Let's begin with a nanobody modelled against ferrous iron transport protein A from Eubacteriales.

Here is the target: MQALTEIKPGESCTVKWMVTGARIAEWMEKHSITEGSRIRVIQNCMGDLIIGTEKEKVAVGREIAFRIKV

And here is the starting design: QVQLQESGGGLVQAGGSLRLSCAASGNVSRIYTTGWYRQAPGKERELVASIRSSGSTLYADSVKGRFTISRDNAKNTVYLQMNSLKPEDTAVYYCAALYVEKLLSPFLFSGADNYWGQGTQVTVSS

Predicted complex (target, then binder):
């Protein structure tokens, strides 16, 4: 198990759990980022990640990405 | 929607200093992070330093204490002050910007894209 920030650009992974607190988890779930979600890391942009979900491409700040375990 | 123009590269003796500039134009209010990468011949491009619109900075371990990143908001320009230069700092330096269109929630953004300058050569002779 590793943080999302450790996944190389171009690779996909499955979210196993998140250490983010309930409010942040709710926001992430609205954007298809929750336990069991498949996501692809598109770019690492100066520590922040551009990721692809099933429906959209979003940037996730490194502080939150570090708390997403895959 | 954003253009980045680097300047300030050149040839310098080891131990010397240079200041790189990255001037941004276009939809500059949408830039979330600006930073510098470098790429030496035969090596992968690596992050050198970055600065967020909030002022938060990040440095590669190899440049900590020698390089300082800063921003002048009035000029939409980010600077990299490079001191105590070493031959291994020789590379093409690229300015990059993380552009975001909309804040969706804390630390989650939509319309994100990455923009690059054309690069400026820094050569440090021994």

Residues are numbered sequentially along each chain, rather than by an antibody scheme. Every structure and every effect on binding you will meet comes from prediction, not measurement.

The nanobody surrounds the target's M46 with T33, Y37, L47, S50 and A96, while its R52 forms salt bridges with the target's D48 and E63. The long CDR3 loop lies across target helices and strands, making backbone hydrogen bonds to A59 and G61. We compare each variant with the running best, initially this design.

## Variant 1: L58T/F109L

The binder's L58, in CDR2, grazes the target's M46 and R62, while F109, in CDR3, rests on A59 and hydrogen-bonds to it, backbone to backbone. With both replaced, predicted affinity decreases sharply, and no reliable pose emerges. We cannot tell which replacement is responsible.

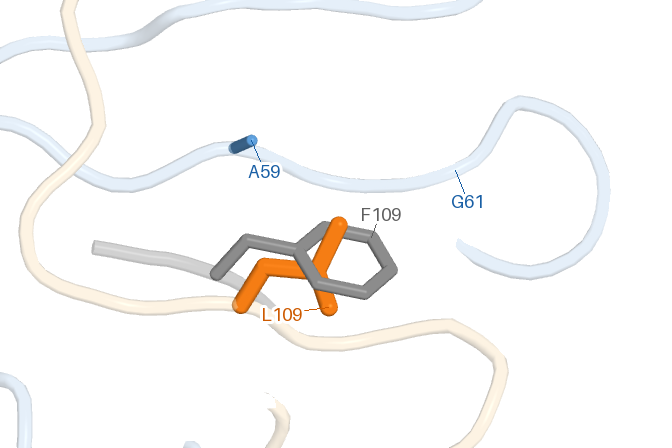
F109L beside the target's A59 and G61, with the old side chain gray, the new one orange and target residues blue. Throughout, dashed lines are the polar contacts of just the one model drawn; a bond that most other predictions lack is treated as absent in the text.

## Variant 2: L58N

Now the lightly touching leucine alone changes, to a polar asparagine. The prediction is essentially unchanged, so we keep leucine. N58 still brushes the target's R62, suggesting that this peripheral position need not be hydrophobic.

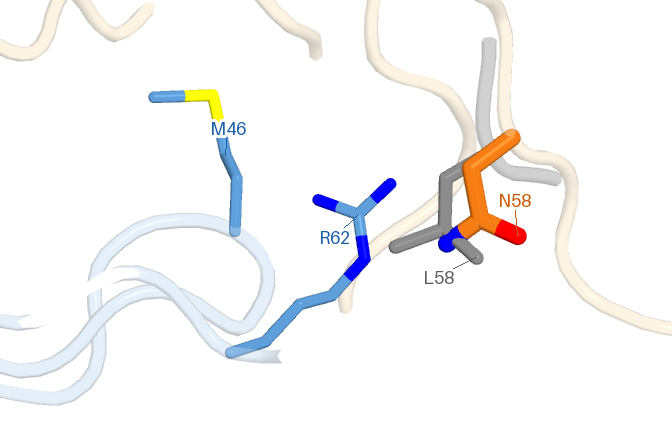
L58N with the target's M46 and R62.

## Variant 3: L98Y/G111A

In CDR3, L98 lies against the target's C45, D48 and I50, and G111 just reaches K57. Enlarging both is disfavored by the calculation, leaving no dependable pose. Tyrosine may crowd the surface, or alanine may restrict a bend that glycine allows.

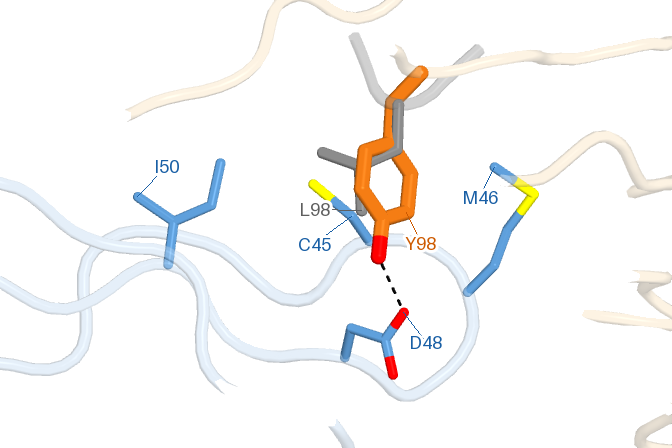
L98Y with the target's C45, M46, D48 and I50.

## Variant 4: T34I

T34, in CDR1, has only glancing contact with the target's M46. Isoleucine comes out level and is not kept. It touches M46 just as faintly, so its extra hydrophobicity probably finds little to bury.

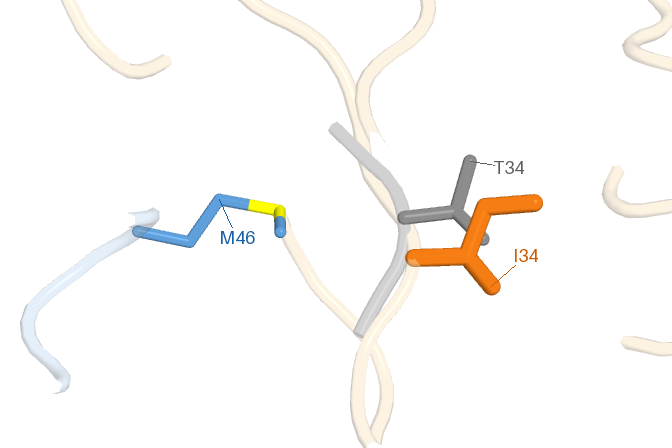
T34I with the target's M46.

## Variant 5: R52D/A112R

R52, in CDR2, pairs with the target's acidic D48 and E63, though it also sits near the positive R62. A112, in CDR3, nestles against I50 and A59. This variant comes out far behind in the prediction, without a credible pose. Aspartate would face like charges, and arginine may be too bulky at 112; either could be enough.

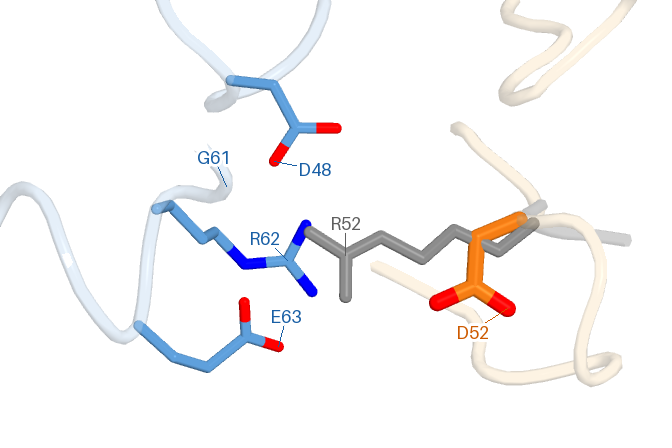
R52D, laid onto the earlier design's pose, with the target's D48, G61, R62 and E63.

## Variant 6: Y32D

Y32, in CDR1, only skims the target's D48. Aspartate here is expected to reduce affinity greatly, and the complex cannot be placed with confidence. So faint a contact hardly explains this, though repulsion from D48 or lost support for the binder's loops might.

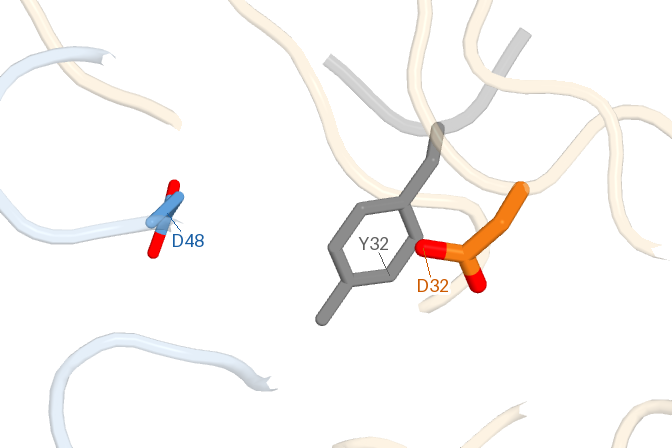
Y32D with the target's D48.

## Variant 7: L108G

L108, in CDR3, sits among the target's helical M28 and H31 and the strand residue V58. With glycine, the modelled interaction gets much weaker and the pose becomes uncertain. Removing the side chain probably leaves a largely hydrophobic pocket empty and loosens the loop.

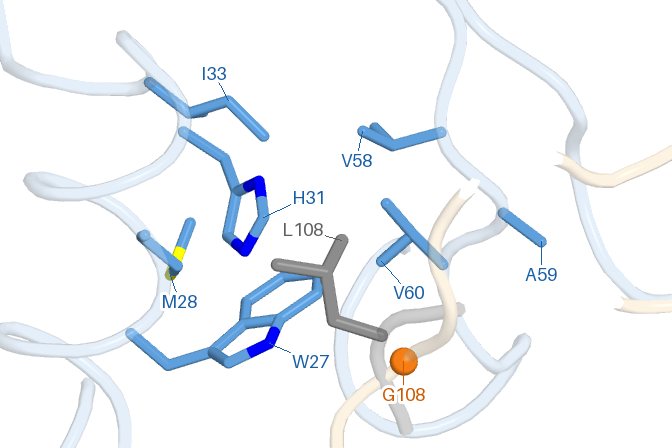
L108G with the target's W27, M28, H31, I33, V58, A59 and V60.

## Variant 8: F109H

We return to F109 and its hold on the target's A59. Histidine leaves predicted affinity about where it was, and is not adopted. It preserves both the packing and the backbone hydrogen bond, so a more polar ring apparently serves. Nearby, the binder's G111 gains a backbone bond with K57, and L108 trades H31 for W27.

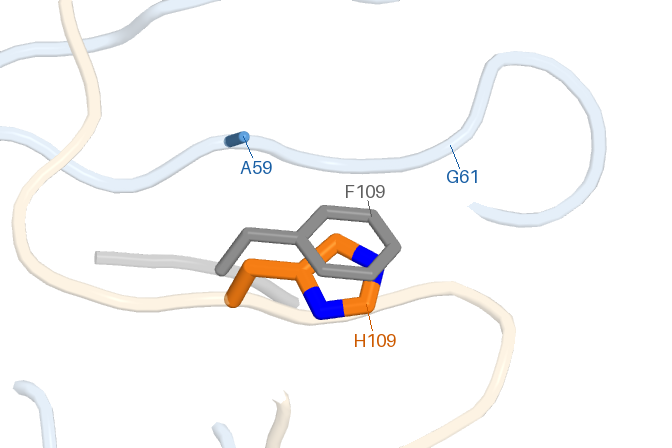
F109H with the target's A59 and G61.

## Variant 9: A112Q

This time the alanine against the target's I50 and A59 changes by itself. The calculation strongly disfavors glutamine and offers no trustworthy pose. A long, polar side chain probably fits badly on this close, nonpolar surface.

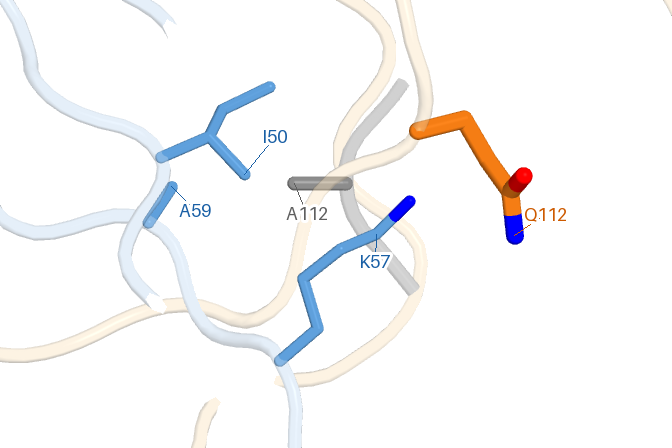
A112Q, laid onto the earlier design's pose, with the target's I50, K57 and A59.

## Variant 10: L103R

L103, in CDR3, makes no consistent contact with the target. Arginine comes out ahead in the prediction, and this becomes the running best. R103 finds no regular partner either, and the binder's P106 loses its packing on W27. The contacts don't explain the gain.

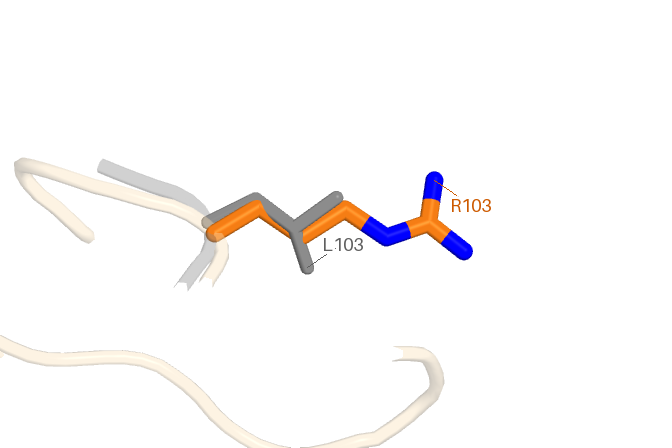
L103R, with no target residue close enough to be drawn.

## Variant 11: S50A

S50, in CDR2, is among the residues surrounding the target's M46. With alanine, predicted affinity decreases. The nanobody takes a different pose, in which A50 meets the target's W17. Perhaps the serine hydroxyl helps maintain the original arrangement around M46.

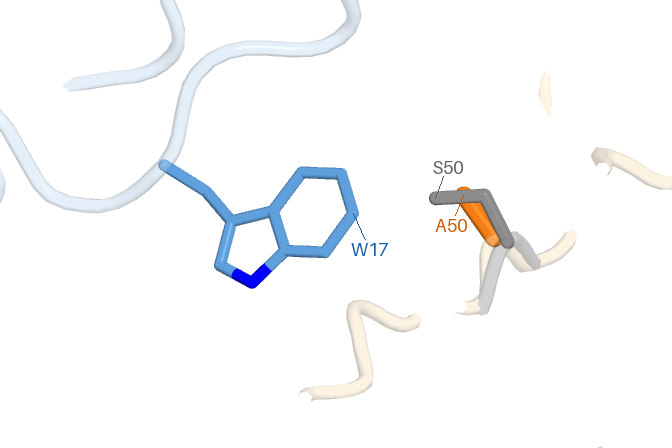
S50A, with the old binder laid onto the new pose, beside the target's W17.

## Variant 12: P106F

In the running best, the CDR3 residue P106 has no lasting contact with the target. Phenylalanine makes no appreciable difference to the calculation, so proline stays. The ring only grazes the target's I24 and I64, probably too lightly to help. Elsewhere, the binder's D113 gains a salt bridge with K57, while A96 loses M46.

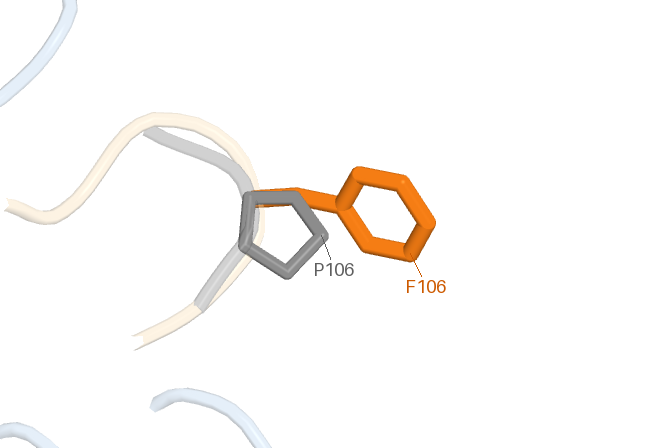
P106F, with no target residue near enough to be drawn.

## Variant 13: L108N

L108 now lies against the target's W27, M28 and V58. Asparagine is expected to reduce affinity severely, and no convincing pose is found. It is close to leucine in size, which suggests that the pocket needs nonpolar character as well as volume.

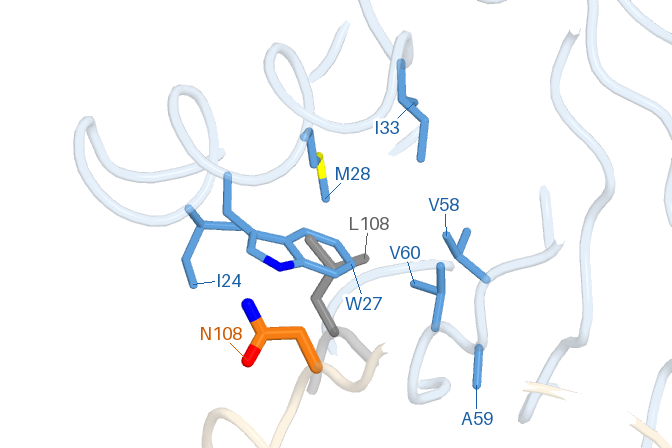
L108N with the target's I24, W27, M28, I33, V58, A59 and V60.

## Variant 14: S105G/F107L

In CDR3, S105 leans on the target's W27. F107 contacts G61, E63 and I64, with a backbone hydrogen bond to G61. The modelled interaction gets stronger, and we carry both replacements forward alongside L103R. L107 keeps the hydrogen bond and the packing on E63 and I64. G105 only brushes W27, but P106 settles against it again. Smaller side chains may let the loop seat better, though we cannot credit either alone.

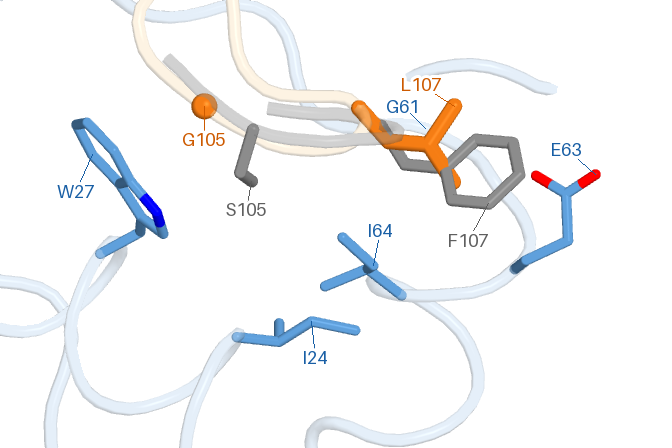
F107L and S105G with the target's I24, W27, G61, E63 and I64.

## Variant 15: L108R

In our new running best, L108 touches the target's W27, M28 and V60. Arginine falls far behind in the prediction, with no reliable pose. Burying a charge among these hydrophobic residues is probably costly.

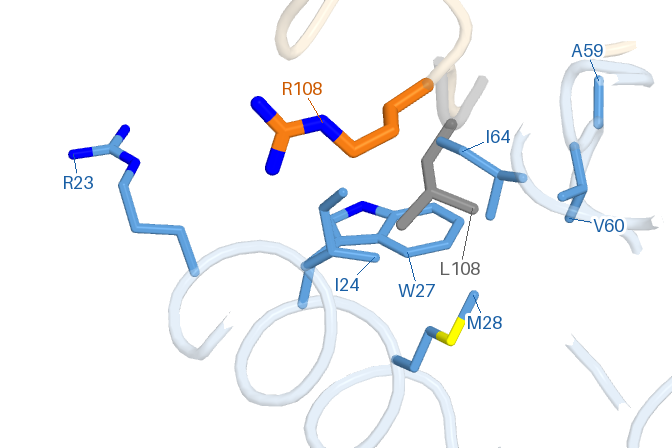
L108R with the target's R23, I24, W27, M28, A59, V60 and I64.

## Variant 16: A112T

A112 still rests on the target's I50 and A59. With threonine, predicted affinity holds steady, and the running best stands. T112 keeps both contacts, so a compact side chain seems to fit even with a hydroxyl. The binder's S50 and S56 gain hydrogen bonds to the M46 backbone and R62 respectively, and L104 reaches V58, while N114 loses C45.

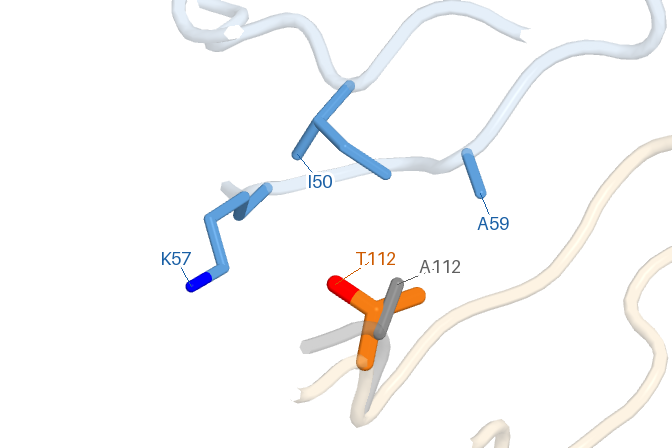
A112T with the target's I50, K57 and A59.

## Variant 17: A112P

At the same spot against the target's I50 and A59, alanine becomes proline. Predicted affinity increases greatly, making this the running best. P112 contacts I50, K57, V58 and A59, and its backbone hydrogen-bonds to K57. The compact ring probably covers more of the strand while holding the loop in a suitable shape.

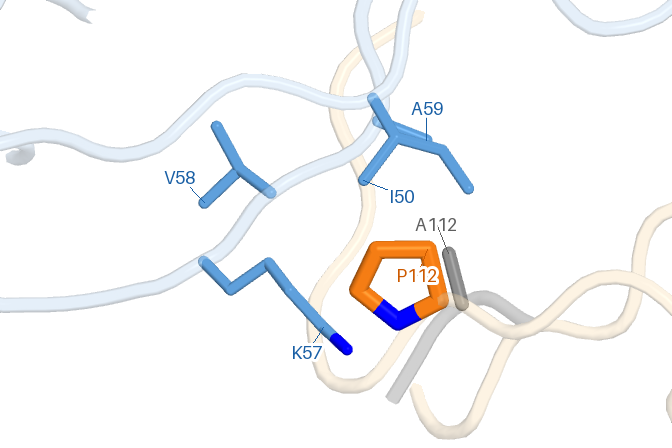
A112P with the target's I50, K57, V58 and A59.

## Variant 18: L98D/P112I

L98 lies on the target's C45 and I50, and P112 spans I50 and the stretch from K57 to A59. Replacing both is heavily disfavored by the calculation, leaving the pose unresolved. Aspartate brings charge to a nonpolar patch near the target's D48, and isoleucine gives up proline's rigidity, but we cannot separate their effects.

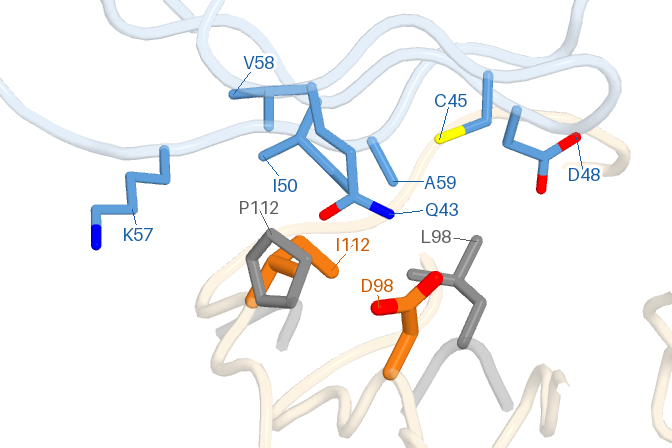
P112I and L98D with the target's Q43, C45, D48, I50, K57, V58 and A59.

## Variant 19: L58Y/L108F

L58 now presses on the target's R62, and L108 on M28, H31 and V58. The aromatic pair comes out behind in the prediction. Y58 only skims R62, whereas F108 keeps leucine's partners and adds W27, I33 and V60. More contact need not mean a better fit: the ring may crowd the pocket, or the cost may lie with tyrosine.

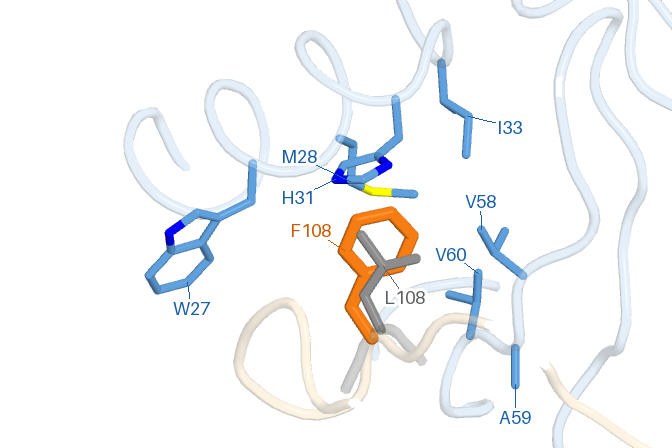
L108F with the target's W27, M28, H31, I33, V58, A59 and V60.

## What the target asks of a binder

The best design overall is variant 17, carrying L103R/S105G/F107L/A112P. It comes out far ahead of the start in the prediction, with a confidently modelled interface.

Here is its sequence: QVQLQESGGGLVQAGGSLRLSCAASGNVSRIYTTGWYRQAPGKERELVASIRSSGSTLYADSVKGRFTISRDNAKNTVYLQMNSLKPEDTAVYYCAALYVEKRLGPLLFSGPDNYWGQGTQVTVSS

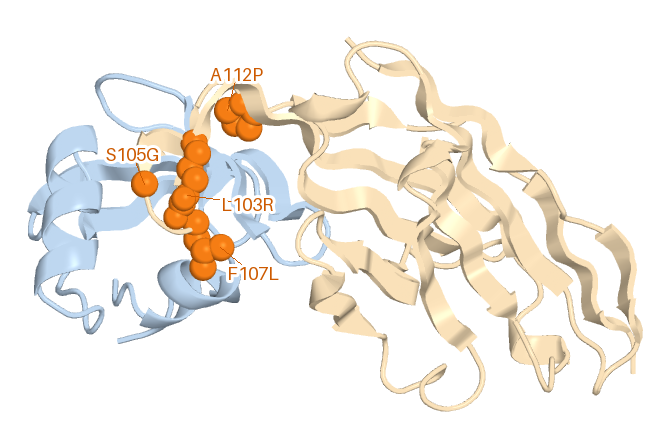
The whole final complex, target pale blue and binder pale orange, with side chains that differ from the start as orange spheres.

The predictions favor a CDR3 that fits closely along the target's strand, with backbone hydrogen bonds from binder positions 107, 109 and 112 to G61, A59 and K57. Position 108 wants a hydrophobic side chain between helix and strand, with leucine the best tried. Position 112 wants something compact, above all proline. Either phenylalanine or histidine serves at 109. G105 and L107 are favored as a pair, and R103 helps for reasons the contacts don't reveal.

Elsewhere, the favored design encloses the target's M46 with T33, Y37, L47, S50 and A96, sets L98 on C45 and I50, and keeps R52 opposite D48 and E63. Replacements at 52 and 98 were never tested alone, so the case for those residues is less direct.

The calculations argue against glycine, asparagine or arginine at 108, a long polar side chain at 112, aspartate at 32 and alanine at 50. Adding hydrophobic bulk at the lightly engaged positions 34 and 106 brings no predicted benefit.